# Refining a minibinder against a helix-turn-helix regulator

The starting design was a 92-residue minibinder, modelled against a helix-turn-helix transcriptional regulator from Cyanophyceae, or possibly one domain of it.

Target sequence: MLNRLKEFADAKGLTAYALWKSTSLSEPTVYRLYKDPSLIPSGKVLEGLATAFPDTTPNDWLKFDRDAA

Starting binder sequence: SFLSEFERVAREENEKFRNLIIDLANGKISARDVRREARKIDRFMKRRFGVDMHNEVLLNEYVNDSDVTAKEALDTLEDRLPDIIKLVRAAQ

Co-folded model of the target and the binder:
């Protein structure tokens, strides 16, 4: 499982900074996940993304091994 | 130009704040003093350029979150600046 935060932000035309500004998450946490897709978001991060982007789902933020296969 | 002046001043203020975070991490200055300086920088940049830098927010995340290291706070401070500049450029 990988995070897709960079791809998610790119699809919305957002920088990591703008992605962070859209959430109530900690800025260093957003930048860390954005820069390294191998890092897995915590449940708190996932809740923050769902709150900030209510018309999106975990499939928008995460890439699963099954999807890659 | 507005953009080139913003870039110059923002880089100067970032370097100043970076050194304050380093001094805080080394125990040379209090979190209260660094927070006061972060507010001054943020108010100055808002007044002069209309841009929210959010340095006080980043400081509070470093101070209050044991998972945020000094290195991560400093890396974020450096990484955010190009993103802010892009937003300012797009607003021109």
């Amino acid at each position: 499982m990988l995070n897709r935060l960079k791809e998610f932000a790119d699809a919305k035309g957002l920088t990591a900074y703008a992605l962070w500004k859209s959430t109530s998450l900690s800025e260093p946490t957003v930048y860390r996940l954005y820069k390294d897709p191998s890092l897995i978001p915590s449940g708190k991060v996932l809740e923050g993304l769902a709150t900030a982007f209510p018309d999106t789902t975990p499939n928008d933020w995460l890439k699963f091994d099954r999807d890659a296969a | 130009s507005f953009l080139s002046e913003f870039e110059r001043v923002a880089r100067e203020e970032n370097e100043k704040f970076r050194n304050l975070i380093i001094d805080l991490a080394n125990g040379k200055i209090s979190a209260r003093d660094v927070r006061r300086e972060a507010r001054k920088i943020d108010r100055f940049m808002k007044r002069r350029f209309g841009v929210d830098m959010h340095n006080e927010v980043l400081l509070n995340e470093y101070v209050n979150d044991s998972d945020v290291t000094a290195k991560e706070a400093l890396d974020t401070l450096e990484d955010r600046l190009p993103d802010i500049i892009k937003l300012v450029r797009a607003a021109q």

The binder's helix 4 lay across target residues T15, Y17, E27 and Y31, forming salt bridges with E27, R32 and K35. Its helix 3 and the flanking loops met the target's Y17, W20, K21 and S26 to P28.

All structures and changes in binding described here were computed, not measured. Each step made one or more replacements in the incumbent, the best design up to that point, and was compared with it.

## Helix 3 and the loop before it

The interaction made by the D52P variant was predicted to keep about the strength of the incumbent. In this binder loop, D52 had formed a backbone hydrogen bond with the target's Y17, whereas proline only grazed that residue. The bond therefore seemed dispensable, but with nothing gained, D52 stayed.

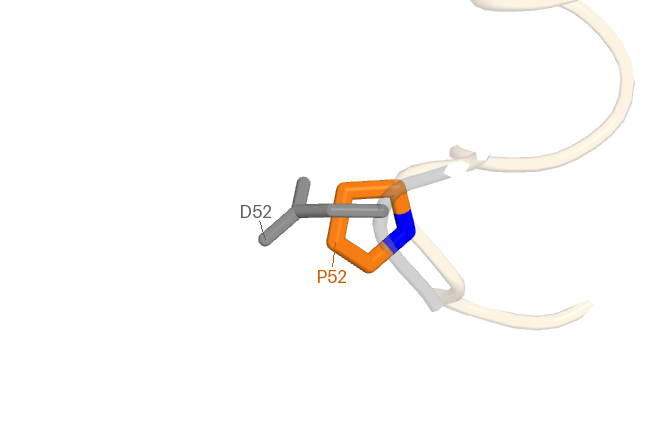
D52P is shown with the old side chain gray and the new one orange; target residues, blue in the close-ups, are too distant to be drawn here. Only one of the repeated predictions is pictured each time, with dashes for its possible hydrogen bonds; only those that persist from model to model count as bonds in the text.

The L58R/E61H variant seemed, in the model, to bind far less strongly than the incumbent. Both helix 3 residues had rested against the target's P28, and E61 had also touched S26 and hydrogen-bonded to the backbone of E27. The variant could not be placed reliably on the target, and neither replacement could be blamed alone.

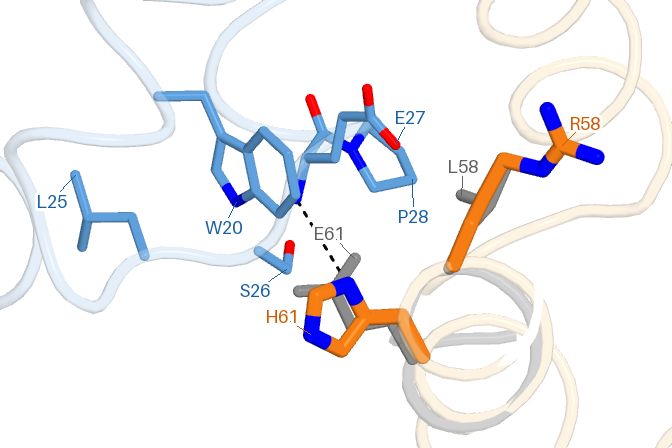
L58R and E61H are shown near target residues W20, S26, E27 and P28.

## Helix 4 and the loop before it

R80K came next, and this binder was computed to bind more weakly than the incumbent. On helix 4, R80 had lain against the target's Y17 and Y31 and formed a salt bridge with E27. Lysine preserved all of this, so charge alone was apparently not enough. Arginine's flat guanidinium group may suit the aromatic rings better. R80 was retained.

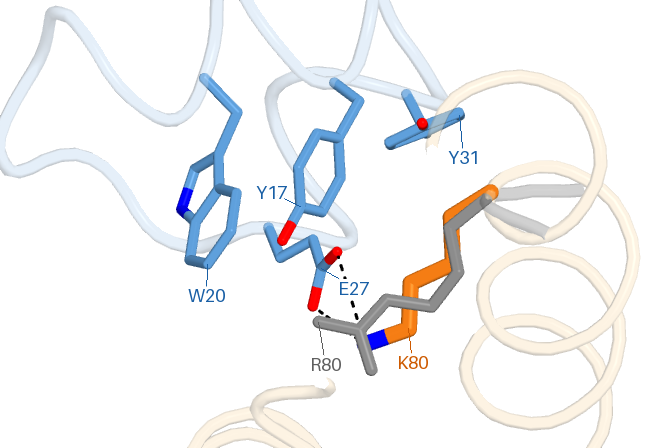
R80K is shown with target residues Y17, W20, E27 and Y31.

With D65L/R80Y, the predicted interaction lost much of the incumbent's strength. The binder's loop residue D65 had only brushed the target's S26, while R80 had paired with E27, as a neutral tyrosine cannot. No dependable pose emerged. Losing the salt bridge was a plausible cause, although the leucine may have contributed.

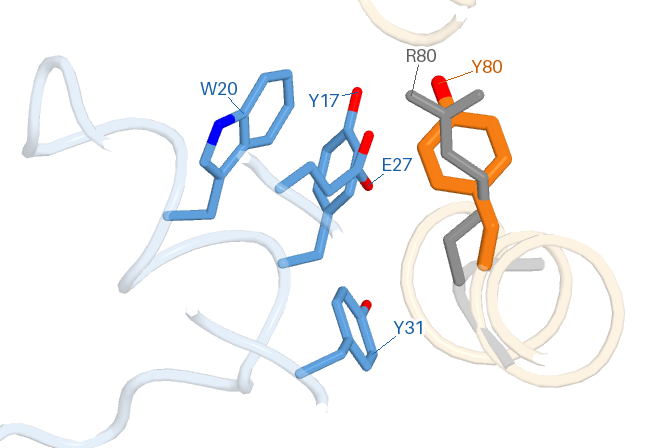
R80Y, with the variant laid onto the earlier design's pose, is shown among target residues Y17, W20, E27 and Y31.

The D79F/D83V variant appeared in the prediction to bind far less strongly than the incumbent. On helix 4, D79 had touched the target's Y31 and paired with K35. D83 had nestled against T15 and Y17, hydrogen-bonding to the Y17 backbone and to Y31. Hydrophobic side chains can supply none of these polar bonds, which may be why the binding arrangement became uncertain. Both aspartates stayed.

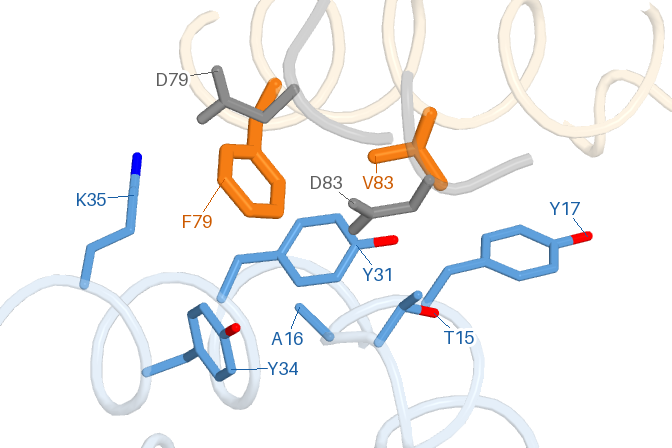
D79F and D83V are shown with target residues T15, Y17, Y31 and K35.

The next step evaluated V68S, which was predicted to bind more weakly than the incumbent. From the loop before helix 4, V68 had leaned on the target's P28, and with serine the model found no trustworthy pose. A small polar side chain probably covers the nonpolar proline ring poorly, and valine was kept.

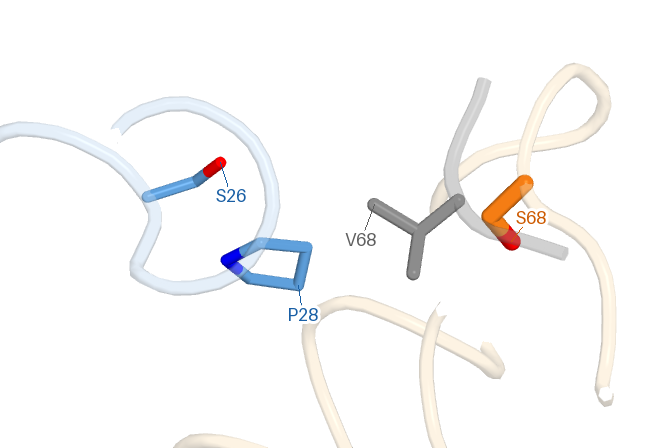
V68S is shown beside target residues S26 and P28.

## The surface from Y17 to P28 of the target

The interaction made by the H54D variant gained predicted strength over the incumbent. The binder's loop residue H54 had touched the target's W20 and K21, with a hydrogen bond to the lysine. Aspartate stayed against W20, formed a salt bridge with K21 and added a hydrogen bond to Y17. A negative charge likely complemented the lysine better than a mostly neutral histidine had. This variant became the incumbent.

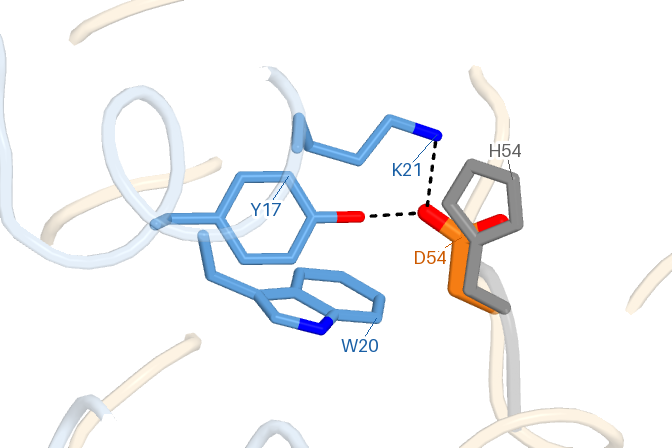
H54D is shown with target residues Y17, W20 and K21.

It seemed from the model that E61K bound less strongly than the incumbent. The binder's E61 had sat close to the target's E27, so reversing its charge might have relieved a repulsion. Yet lysine formed no salt bridge and touched only S26, giving up the contacts with E27 and P28 and the hydrogen bond to the E27 backbone. Those losses presumably outweighed any relief.

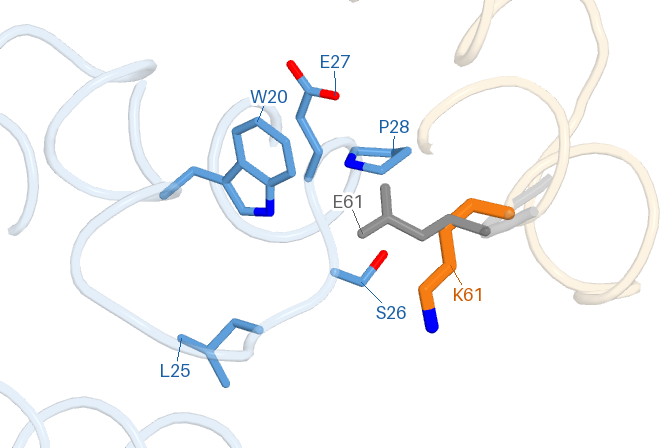
E61K is shown near target residues W20, S26, E27 and P28.

E61L was evaluated at the same helix 3 position and was predicted to bind far more weakly than the incumbent. Leucine removed the like charge near the target's E27, but no reliable complex was obtained. Neither leucine nor lysine can accept a hydrogen bond through its side chain, which may explain why both fell short. E61 remained.

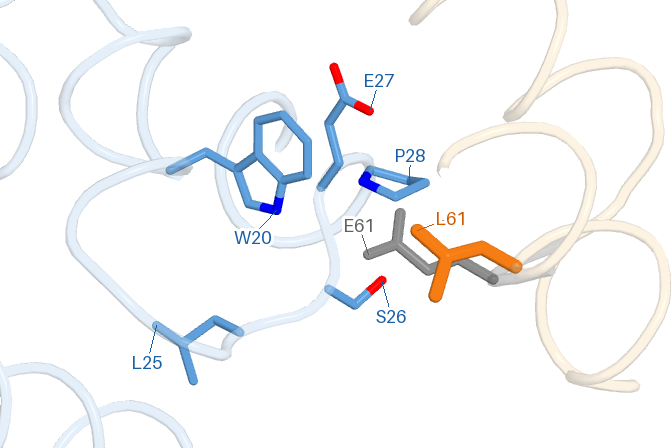
E61L is shown near target residues W20, S26, E27 and P28.

## Around the target's Y17 and P28

The modelled interaction of the M53R/R80D variant lost strength against the incumbent. The binder's loop residue M53 had scarcely reached the target's Y17, and arginine made no lasting contact. At position 80, aspartate still touched Y17 and Y31, but a like charge beside E27 took the place of the salt bridge. Repulsion was a reasonable explanation, though the two replacements were not separated.

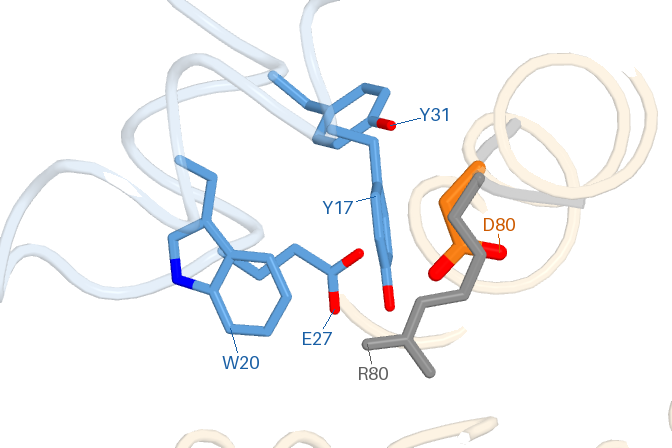
R80D is shown with target residues Y17, W20, E27 and Y31.

The D83N variant looked set to bind far less strongly than the incumbent, according to the prediction. Asparagine is nearly the size of aspartate, but it is uncharged and trades an accepting oxygen for a donating amide group. Where D83 had bonded to the target's Y17 backbone and Y31, the variant had no convincing pose. The site appeared to need the carboxylate itself, and D83 stayed.

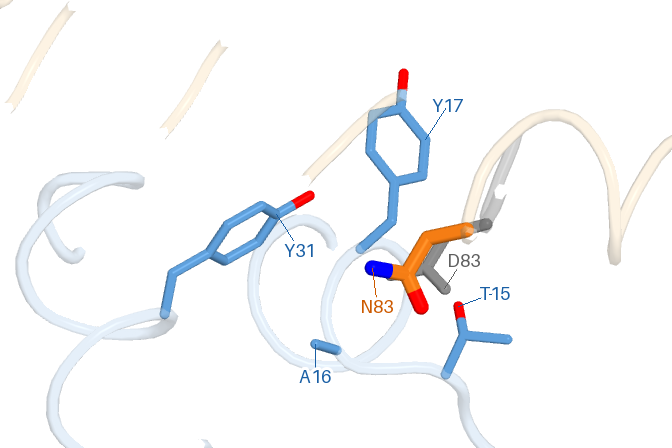
D83N is shown with target residues T15, A16, Y17 and Y31.

E61L/I84M was then evaluated, and its computed binding was far weaker than the incumbent's. E61 had met the target's S26 to P28, and I84, on helix 4, had touched Y17. The pose was again unresolved. Since E61L had done as much alone, the step showed little about methionine except that it offered no rescue.

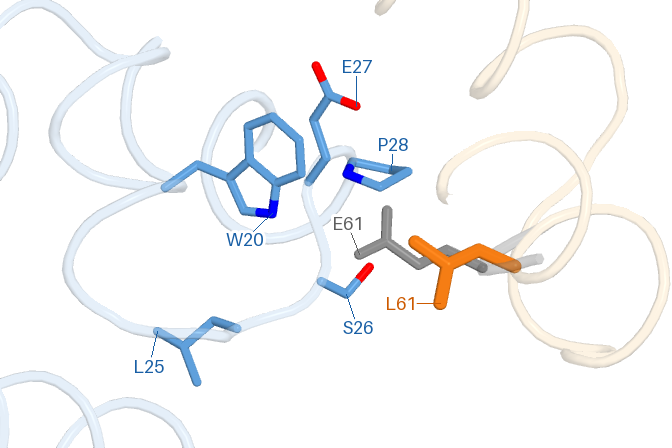
E61L is shown with target residues W20, S26, E27 and P28.

The interaction made by the I84V/L87K variant was predicted to lose strength against the incumbent. Both helix 4 residues had rested on the target's Y17. The smaller valine still did, while lysine found no stable partner. Reduced cover of the ring may have mattered, but the cost could not be assigned to either replacement.

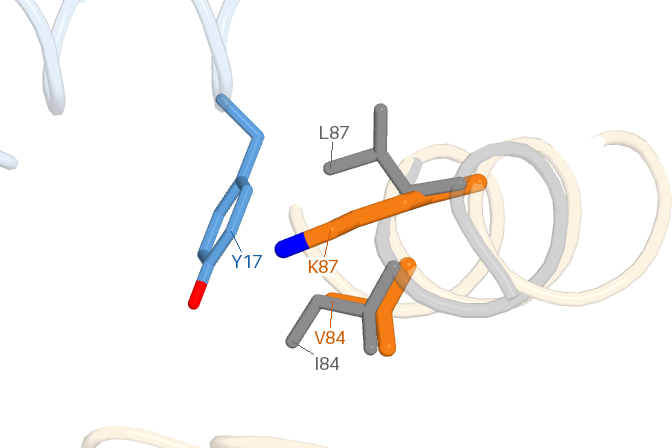
I84V and L87K are shown beside target residue Y17.

The L87D variant seemed in the model to bind far more strongly than the incumbent. Leucine had lain on the target's Y17, whereas aspartate sat against T15 and hydrogen-bonded to it. The neighbouring binder residue K86 also came into contact with T15. A short hydrogen-bond acceptor apparently anchored this end of helix 4 better than hydrophobic contact had. The new incumbent carried H54D/L87D.

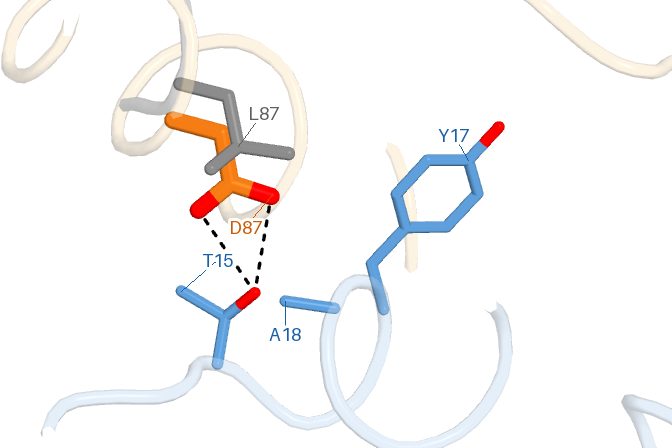
L87D is shown with target residues T15, Y17 and A18.

D87F, evaluated next, was predicted to bind far more weakly than the incumbent. Phenylalanine cannot reproduce the hydrogen bond to the target's T15, and it made no persistent contact of its own. The binder's K86 lost touch with T15 too, suggesting that its contact depended on the aspartate next door. D87 was retained.

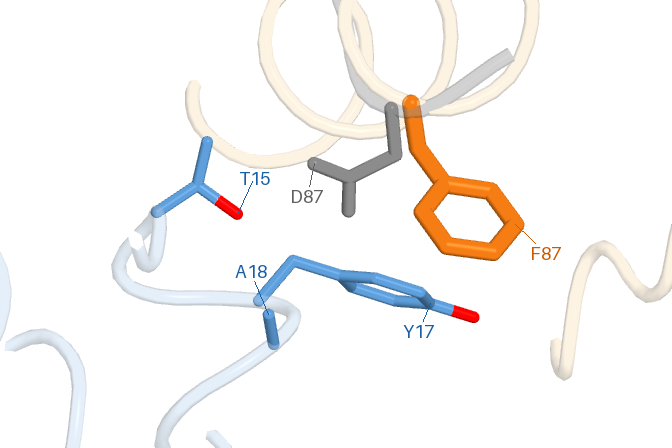
D87F is shown with target residues T15, Y17 and A18.

The V68I variant's predicted interaction roughly matched the incumbent's in strength. Isoleucine rested on the target's P28 just as valine had. Together with the serine result, this suggested that the loop position needed nonpolar contact but gained nothing from an extra carbon. V68 stayed.

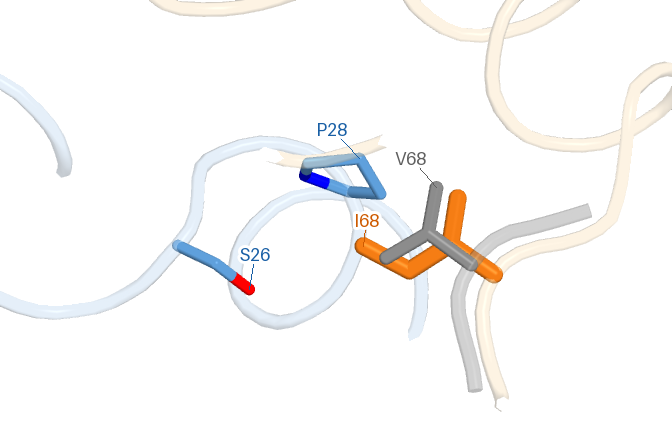
V68I is shown beside target residues S26 and P28.

The V57K/D87L variant appeared to bind far less strongly than the incumbent in the computed comparison. On helix 3, lysine lay against the target's W20 as valine had. Leucine at position 87 returned to Y17, and both that position and K86 lost their hold on T15. Undoing L87D could account for a large drop by itself, so the effect of V57K remained unknown.

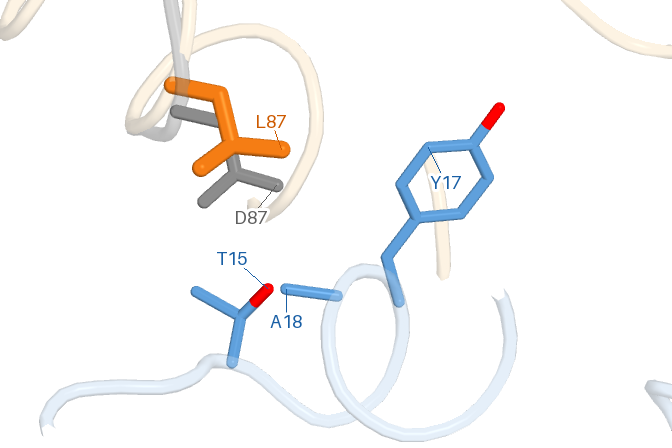
D87L is shown with target residues T15, Y17 and A18.

## The helix 4 face over the target's Y31

D83L was evaluated and predicted to bind far more weakly than the incumbent. Aspartate had fitted against the target's T15 and Y17 and hydrogen-bonded to Y31, but with leucine the binder had no well-defined position. As with asparagine, a roughly similar shape was apparently no substitute for the carboxylate. D83 was kept.

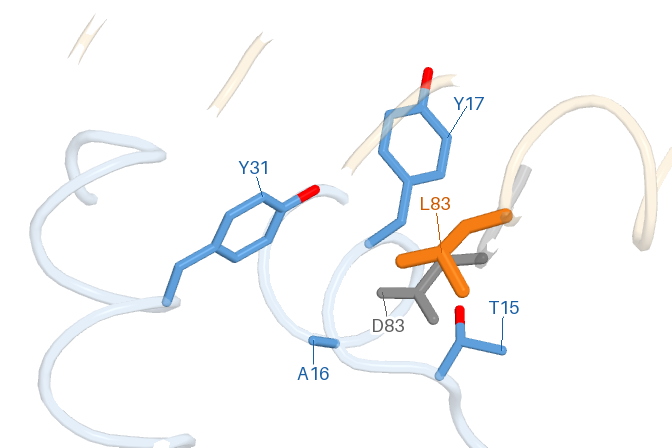
D83L is shown with target residues T15, A16, Y17 and Y31.

The interaction made by the S66P/T76I variant was predicted to gain strength over the incumbent. Neither serine nor proline at loop position 66 made steady contact with the target. On helix 4, isoleucine kept threonine's contacts with the target's E27 and Y31 and also reached P28. Meanwhile the binder's L58 left P28, and E61 lost both its bond to the E27 backbone and its closeness to that residue's charge. Added nonpolar contact, less repulsion or a stiffer loop could each have helped, so neither replacement could take sole credit. Both were carried forward.

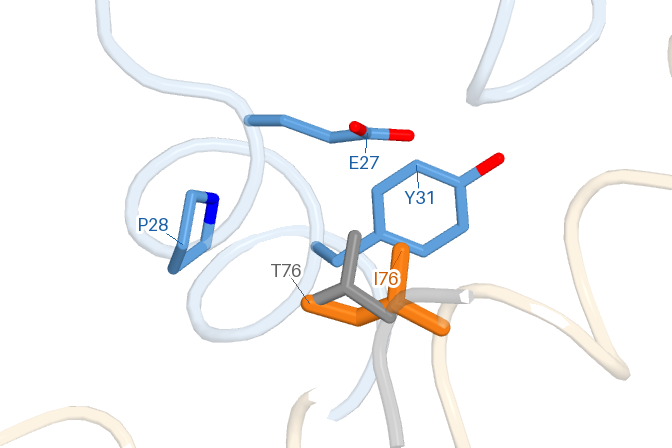
T76I is shown with target residues E27, P28 and Y31.

## What the target wants from a binder

The best design overall carried H54D/S66P/T76I/L87D. It was predicted to bind far more strongly than the starting design, with a confidently modelled interface.

Final binder sequence: SFLSEFERVAREENEKFRNLIIDLANGKISARDVRREARKIDRFMKRRFGVDMDNEVLLNEYVNDPDVTAKEALDILEDRLPDIIKDVRAAQ

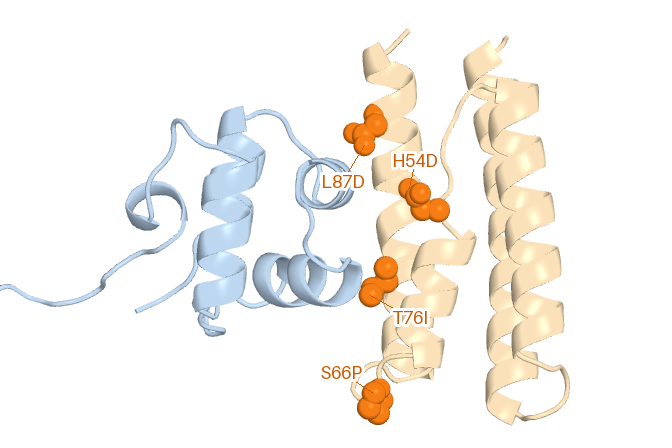
The final complex is shown with the target pale blue, the binder pale orange and the side chains that differ from the start as orange spheres.

The predictions favored short acidic side chains at three binder positions: D54 facing the target's K21 and Y17, D83 bonding to the Y17 backbone and Y31, and D87 bonding to T15. Position 80 did best with arginine, which paired with the target's E27 beside Y17. The binder's E72 and D79 held salt bridges to R32 and K35, though neither was tested alone.

Between these polar anchors, the models favored valine or isoleucine at binder position 68, over the target's P28. The binder's V57 on W20, I84 on Y17 and I76 across E27, P28 and Y31 completed the nonpolar contacts, although their separate contributions were not established. Glutamate remained the preferred residue among those tried at position 61, even though its backbone hydrogen bond was absent from the final model.

The predictions argued against hydrophobic residues at binder positions 61, 83 and 87, lysine at 61 and serine at 68. Even the conservative R80K and D83N weakened computed binding, so a similar charge or shape was no guarantee of a suitable replacement.